# Antibody Fv variants against biotin carboxyl carrier protein

The target is the biotin carboxyl carrier protein of acetyl-CoA carboxylase from the Bacteroidota/Chlorobiota group.

Target sequence: MEEKAKKPRFKSITVDETTYKTYTTKKFDERKPWEPDNPFKMVTFIPGTILKIFVKEGQEVKKGDTLLILEAMKMENEILAEINAKVKKIHAKVGDKIPKDYLFIEFE

Starting Fv, numbered sequentially along each chain: VH: QVQLVQSGAEVKKPGASVKVSCKASGYTFTDYAINWVRQAPGQGLEWMGEIIHVDDNTYYDEKFQGRVTMTRDTSISTAYMELSRLRSDDTAVYYCARTNYLRSDGMDYWGQGTTVTVSS VL: DIQMTQSPSFLSASVGDRVTITCRASQSVKSYVAWYQQKPEKAPKRLIYKASTLQSGVPSRFSGSGSGTEFTLTISSLQPEDFATYYCQQYRGTTGTFGQGTKLEIK

Folding the sequences together gives this model.
Amino acid sequence: MEEKAKKPRFKSITVDETTYKTYTTKKFDERKPWEPDNPFKMVTFIPGTILKIFVKEGQEVKKGDTLLILEAMKMENEILAEINAKVKKIHAKVGDKIPKDYLFIEFE
Amino acid sequence: QVQLVQSGAEVKKPGASVKVSCKASGYTFTDYAINWVRQAPGQGLEWMGEIIHVDDNTYYDEKFQGRVTMTRDTSISTAYMELSRLRSDDTAVYYCARTNYLRSDGMDYWGQGTTVTVSS
Amino acid sequence: DIQMTQSPSFLSASVGDRVTITCRASQSVKSYVAWYQQKPEKAPKRLIYKASTLQSGVPSRFSGSGSGTEFTLTISSLQPEDFATYYCQQYRGTTGTFGQGTKLEIK
Repeated sequence: MEEKAKKPRFKSITVDETTYKTYTTKKFDERKPWEPDNPFKMVTFIPGTILKIFVKEGQEVKKGDTLLILEAMKMENEILAEINAKVKKIHAKVGDKIPKDYLFIEFE
Repeated sequence: QVQLVQSGAEVKKPGASVKVSCKASGYTFTDYAINWVRQAPGQGLEWMGEIIHVDDNTYYDEKFQGRVTMTRDTSISTAYMELSRLRSDDTAVYYCARTNYLRSDGMDYWGQGTTVTVSS
Repeated sequence: DIQMTQSPSFLSASVGDRVTITCRASQSVKSYVAWYQQKPEKAPKRLIYKASTLQSGVPSRFSGSGSGTEFTLTISSLQPEDFATYYCQQYRGTTGTFGQGTKLEIK
């Protein structure tokens, strides 16, 4: 519970920033090497409910396209494509309650 | 030459239902959402809802929940809006309009409108 | 629901004037706002989308600005053909709410 209130600073969801966000936590032996997120695999950062999906499998998307709407903590969140890619697989449907770290869209 | 052509005017009695059609041409029908918007005489635009291409999912304004049904037949590129249990204040012009859902562009092309008159 | 409050409801102006119409959202809609022009007995015509992107074929005297909760449509030099009713619309999330409209008349 307290761990959620002290969210780590290594957030992978960042606005227009470049990719050089770094993790500053100094847990020596638990420290993981920084890696960029895999833009071809989209996972949830927080749990939520799928409200609306705008894409089908096989569809081409461009960076910035709205892929779906996720309701988390009573807020509607637009989930945007981070790259130009083709939708390979959608692992969610409207109405699904999706846990944290769930792979909901894959690209190719 | 995108076109949305709607069915003709309707006169209905209170309690009846109306089903308005919207036939699309000039684009890939299954790539776009269809919105329905109405306008009562002398009044502003009122969004009723939309049907999107993904599994024909529908999203309705809460004031129409339970009375409106939006459907489509992709084999003839046609969308439908049915409004039931009509009241005199449902008298309006009903428009269909398309939206590029990927780009969130609003409604770029509109049908000509269908006048529905509800009177006893 | 996200409410859109549009002002003014009525505006009287002369050809050549600069006019500004304002729309306020009850909560943030980011940049998901469009502006429409409607002439009597005609379907609306989209002028602006994504708050500030001008629709192809719309004269450059029209411009839109804003983000979050405050949005404006500006006509820099009013022309006779611009007398119409104007609507803002938010389309963030699952709804597509319109403002109440602004009727623009010639003075």

All structures and binding outcomes here are computed predictions, not measurements.

## Round 1: H:S104R

H:S104, in heavy-chain CDR-H3, only grazes target T66 (target residues carry no prefix). With arginine in its place, computed binding goes up, and this variant becomes the current lead.

H:R104 packs against F54 and T66 and hydrogen-bonds to T66, although H:I52 loses its contact with K52. The longer side chain probably helps by reaching surface that serine cannot.

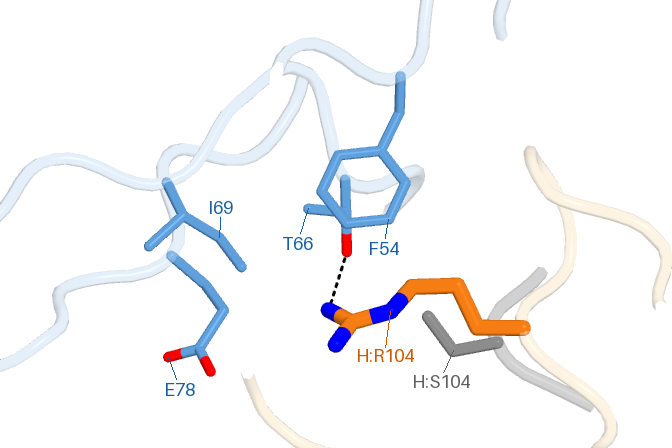
H:S104R near F54 and T66, with the old side chain gray, the new one orange and target residues blue. Only one of the repeated predictions is pictured each time, with dashes for its possible hydrogen bonds; a bond that most other predictions lack is treated as absent in the text.

## Round 2: H:E50I, H:N57E, L:R92K

In CDR-H2, H:E50 forms a salt bridge with K52, and H:N57 brushes V94. In light-chain CDR-L3, L:R92 hydrogen-bonds to the E76 backbone and lies against E78 in a salt bridge. The modelled interaction gets much weaker, and the current lead stays.

The variant has no reliable pose. Removing the charge partner of K52 is a plausible cause, but the three mutations cannot be separated.

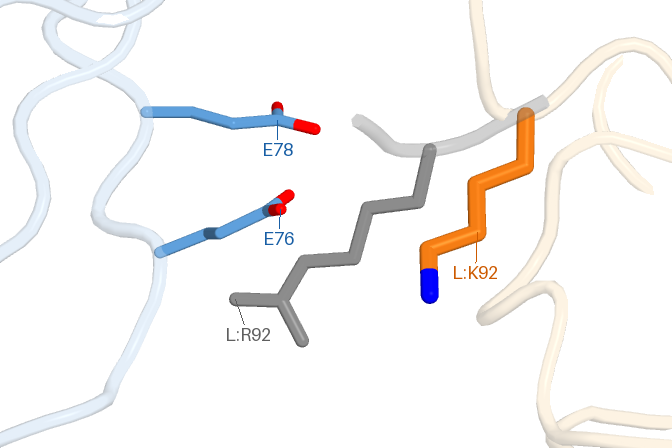
L:R92K with target residues E76 and E78.

## Round 3: L:K30R

L:K30, in CDR-L1, makes a salt bridge with E78. Predicted affinity is essentially unchanged by arginine, so the current lead keeps its lysine.

L:R30 preserves the salt bridge and adds packing against E78. The positive charge seems to be what counts, and either residue supplies it.

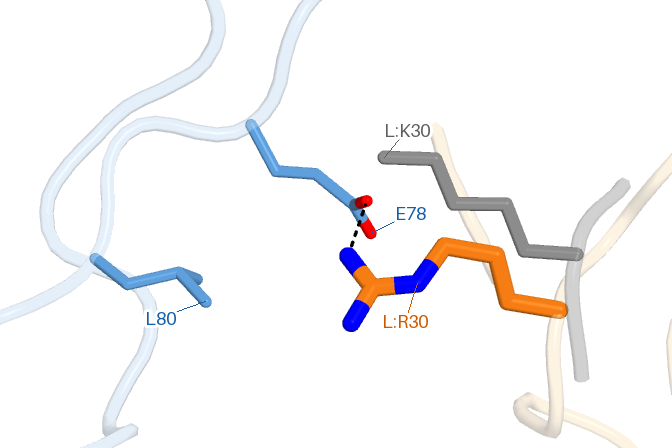
L:K30R beside target E78 and L80.

## Round 4: H:E50Y, H:V54F

H:E50 pairs with K52, while H:V54, also in CDR-H2, rests against I53, F54 and V55. The two aromatic replacements bring a large predicted loss and are dropped.

No binding arrangement is predicted with confidence. Tyrosine cannot make the salt bridge, and phenylalanine may fit poorly where valine sits; either could be responsible.

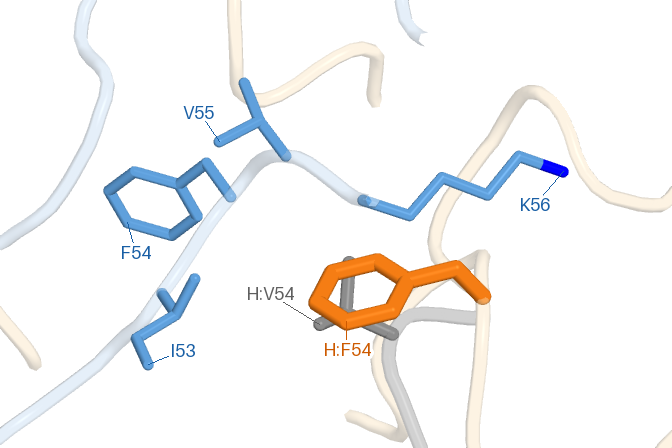
H:V54F and the target stretch from I53 to K56.

## Round 5: H:N57I, H:Y59M, H:R104D

H:N57 lightly touches V94. H:Y59, in CDR-H2, hydrogen-bonds to the L51 backbone and leans on K52, while H:R104 contacts F54 and T66. Computed binding goes down sharply, leaving the current lead in place.

The pose is too uncertain to show new contacts. Methionine lacks the tyrosine hydroxyl, and aspartate is shorter than arginine and opposite in charge, so two anchors may disappear together.

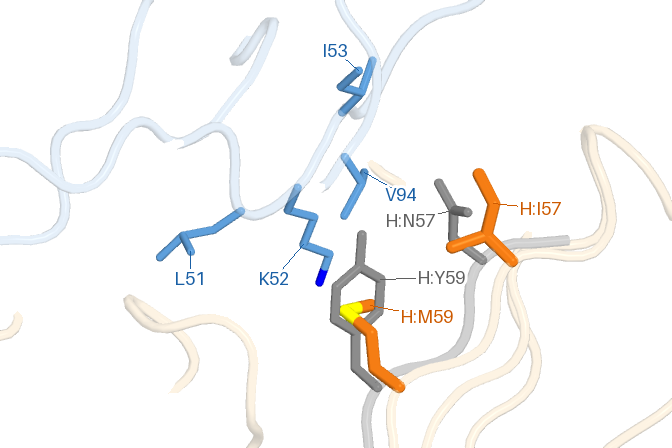
H:Y59M and H:N57I laid onto the earlier pose, near L51, K52 and V94.

## Round 6: H:R104I, L:R92H, L:G93T

H:R104 engages F54 and T66, L:R92 holds E76 and E78, and neighboring L:G93 skims K52, I69 and E76. This combination is expected to reduce affinity greatly and is not kept.

The Fv cannot be placed confidently on the target. Losing the reach and charge of both arginines is a reasonable explanation, though added bulk at L:93 could contribute.

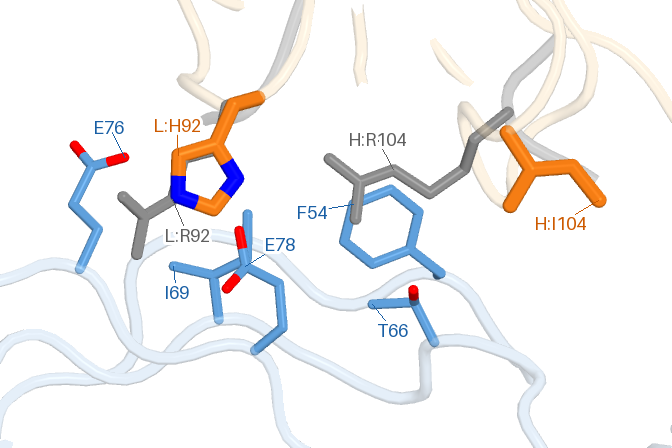
L:R92H and H:R104I laid onto the earlier pose, with F54, T66, E76 and E78.

## Round 7: H:Y101W

H:Y101, in CDR-H3, sits against F54. With tryptophan the modelled interaction gets weaker, so tyrosine stays.

H:W101 still contacts F54. Elsewhere, H:I52 regains K52 while H:V54 loses I53, suggesting that the larger ring shifts how CDR-H2 is seated.

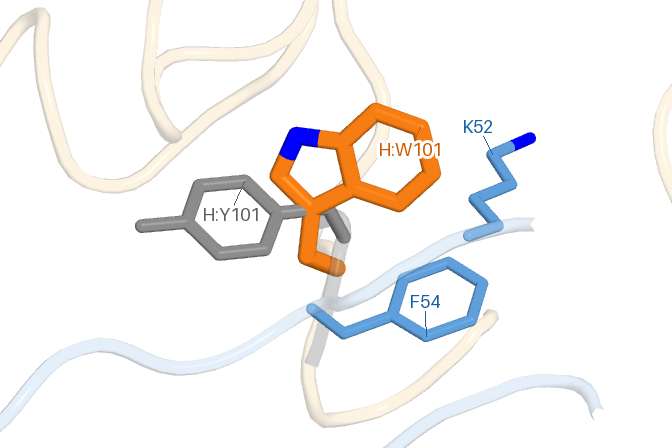
H:Y101W near K52 and F54, with the old binder laid onto the new pose.

## Round 8: H:V54Y, H:L102P, L:K30R

H:V54 contacts I53, F54 and V55; H:L102, in CDR-H3, touches Q59 and D65; and L:K30 pairs with E78. The result is a large predicted gain, and all three mutations enter the current lead.

H:P102 keeps Q59 and D65 and adds F54 and V55. H:Y54 trades the valine's contacts for K56, and L:R30 retains the salt bridge. H:T30 now hydrogen-bonds to K56, while H:H53 packs against F54 and hydrogen-bonds to its backbone. Proline may stiffen CDR-H3 in a shape that suits the target, but its contribution is not isolated. L:K30R, neutral alone in round 3, seems the least likely source.

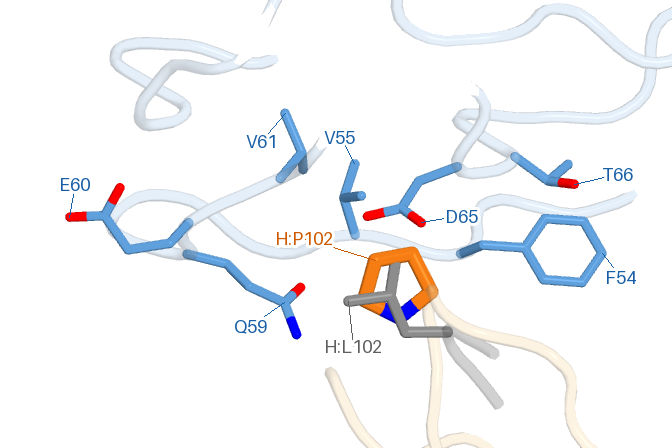
H:L102P among target F54, V55, Q59 and D65.

## Round 9: H:Y54V, H:D105E

H:Y54, which returns to valine here, lies against K56. H:D105, in CDR-H3, has no persistent target contact. Computed binding goes up, and the current lead takes both mutations.

H:V54 again meets I53, F54 and V55, while H:T30 gives up a hydrogen bond to K56 and H:H53 its packing against F54 and V55. H:E105 makes no steady contact either. A compact side chain may fit H:54 better, although an indirect effect of the glutamate remains possible.

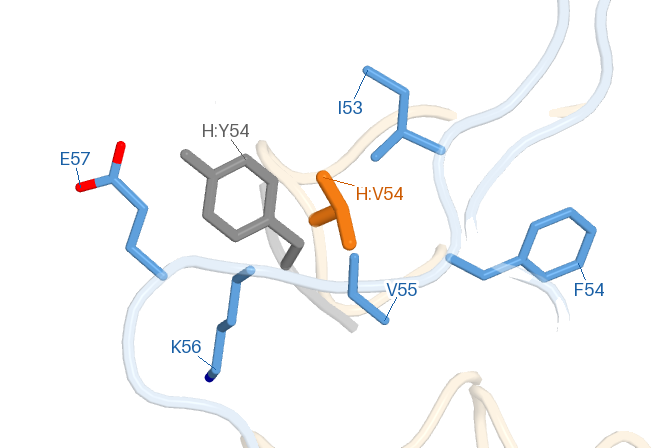
H:Y54V alongside target I53, F54, V55 and K56.

## Round 10: H:Y59W, L:G93P

H:Y59 hydrogen-bonds to the L51 backbone and packs against L51 and K52. L:G93 makes only glancing contact with K52, I69 and E76. The modelled interaction becomes far weaker, and the pair is set aside.

H:W59 touches K52 and V94 but loses L51. L:P93 gains a backbone hydrogen bond to K52 and contact with I69, and H:R103 adds packing against D65. However, L:R92 loses its bond to the E76 backbone. The lost hydrogen bonds to the target's backbone may outweigh these additions.

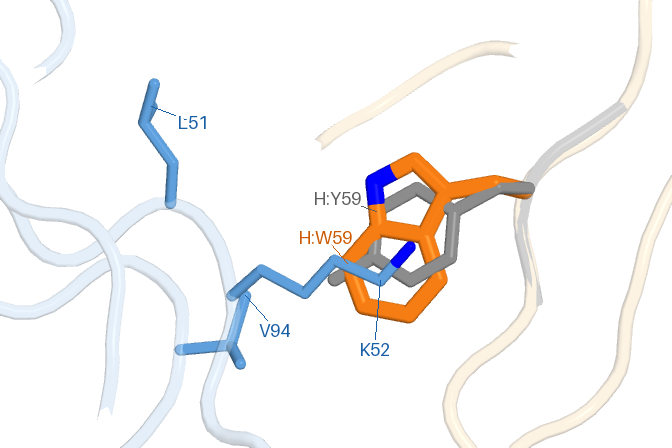
H:Y59W near L51, K52 and V94, with the old binder laid onto the new pose.

## Round 11: H:Y101I

In the current lead, H:Y101 packs against K52 and F54, hydrogen-bonds to K52, and bonds to Q59 through its own backbone. Isoleucine is expected to reduce affinity and is not carried forward.

H:I101 keeps only F54. H:P102 gains contact with F54 and a backbone hydrogen bond with T66, and H:R103 packs against D65, apparently without compensating. Together with round 7, this suggests a preference for tyrosine's size and hydroxyl.

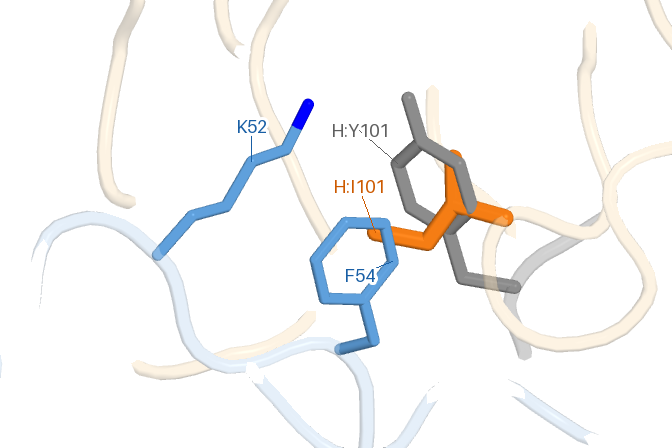
H:Y101I with target K52 and F54.

## Round 12: H:D31S, H:H53G, H:R104S

H:D31, in CDR-H1, forms a salt bridge with K56. H:H53, in CDR-H2, rests on K56 and hydrogen-bonds to Q59 and the F54 backbone, while H:R104 contacts F54 and T66. Shortening all three gives a large predicted loss, and the current lead stands.

No dependable pose emerges. The smaller residues probably remove several interactions at once, though their individual costs are unknown.

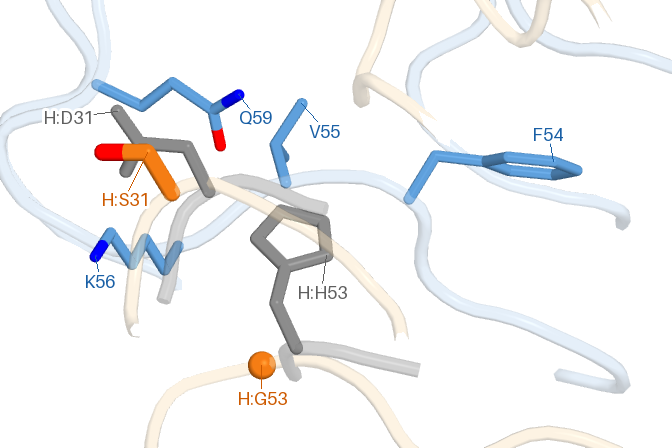
H:H53G and H:D31S near target F54, K56 and Q59.

## Round 13: H:P102K

H:P102 nestles against V55 and D65. Computed binding falls steeply with lysine, so proline is retained.

H:K102 instead touches Q59 and hydrogen-bonds to the E60 backbone. The salt bridge from H:D31 to K56 disappears, as do the hydrogen bonds from H:H53 to Q59 and H:Y101 to K52. Losses across all three heavy-chain loops suggest that proline helps position the wider interface.

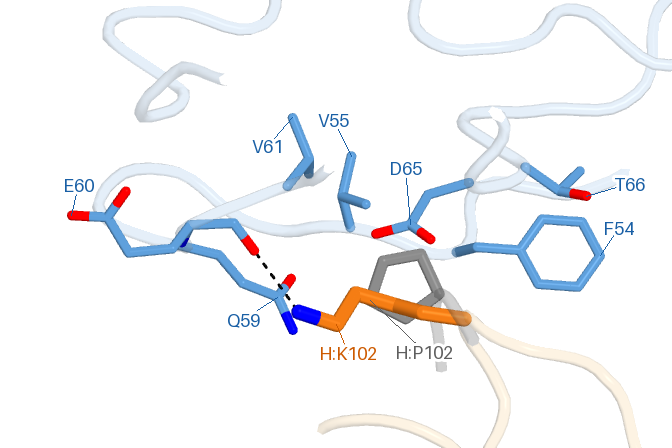
H:P102K among target V55, Q59, E60 and D65.

## Round 14: H:H53Q, H:R103Q, L:G93E

H:H53 contacts F54, K56 and Q59. H:R103, in CDR-H3, forms a salt bridge with D65 but also lies against the like-charged K62. L:G93 grazes K52, I69 and E76. The modelled interaction weakens, and none of the mutations is kept.

H:Q53 retains only the F54 backbone bond, and H:Q103 scarcely reaches D65. L:E93 brings its negative charge against E76. L:T94 gains hydrogen bonds to E76, but L:R92 loses its own, and H:Y101 loses its bond to K52. The missing salt bridge and new repulsion may outweigh any relief near K62.

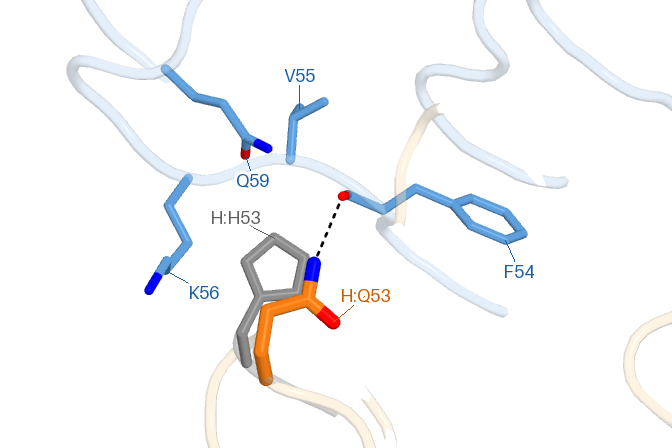
H:H53Q beside target F54, K56 and Q59.

## Round 15: H:Y59A

H:Y59 covers L51 and K52 and hydrogen-bonds to the L51 backbone. Alanine is expected to reduce affinity substantially, and the current lead is unchanged.

H:A59 has no lasting contact with the target. This single mutation points to the tyrosine as an anchor, consistent with rounds 5 and 10.

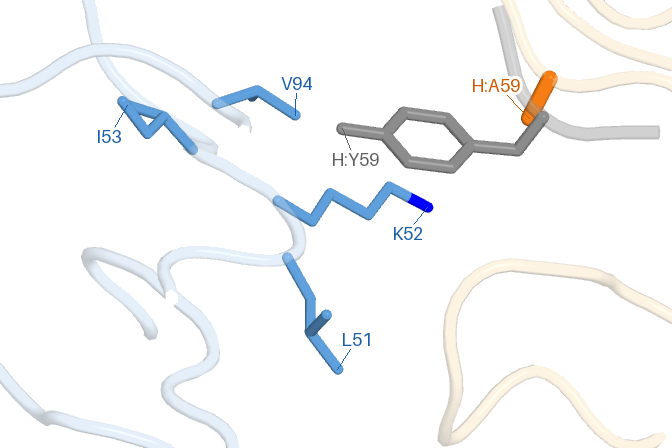
H:Y59A with target L51, K52, I53 and V94.

## The resulting design

The best design overall comes from round 9 and carries H:L102P, H:S104R, H:D105E and L:K30R. Its computed binding is far stronger than that of the starting Fv, and its interface is predicted with confidence.

Final Fv: VH: QVQLVQSGAEVKKPGASVKVSCKASGYTFTDYAINWVRQAPGQGLEWMGEIIHVDDNTYYDEKFQGRVTMTRDTSISTAYMELSRLRSDDTAVYYCARTNYPRREGMDYWGQGTTVTVSS VL: DIQMTQSPSFLSASVGDRVTITCRASQSVRSYVAWYQQKPEKAPKRLIYKASTLQSGVPSRFSGSGSGTEFTLTISSLQPEDFATYYCQQYRGTTGTFGQGTKLEIK

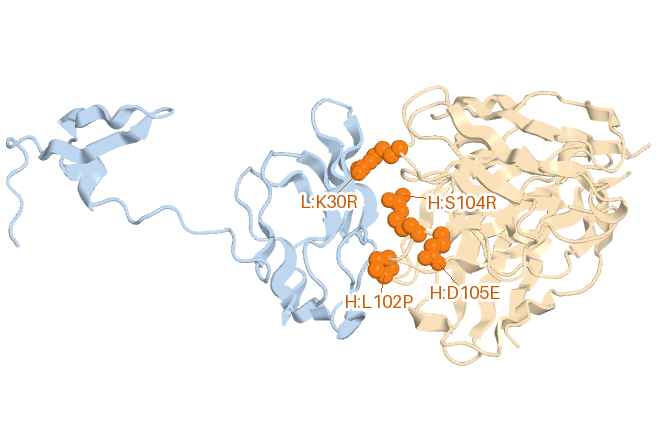
The whole complex, with the target pale blue, the binder pale orange and side chains that differ from the start as orange spheres.

## What this target wants from a binder

The predictions favor close packing and hydrogen bonding along target L51 to K56. Single mutations give the clearest support for tyrosine at H:59 against L51 and K52, tyrosine at H:101 against K52 and F54, proline at H:102 beside V55 and D65, and arginine at H:104 reaching F54 and T66. Combined mutations suggest, less firmly, a compact valine at H:54 and a hydrogen-bonding histidine at H:53.

Around this center, the favored designs match charges: H:E50 with K52, H:D31 with K56, H:R103 with D65, and L:R92 with E78. These binder residues are changed only in combinations, so their separate importance is uncertain. At L:30, lysine and arginine serve about equally.

The predictions argue against tryptophan or isoleucine at H:101, alanine at H:59 and lysine at H:102. More tentatively, they disfavor removing salt-bridge partners or replacing L:G93 with a larger residue, including an acidic one beside E76.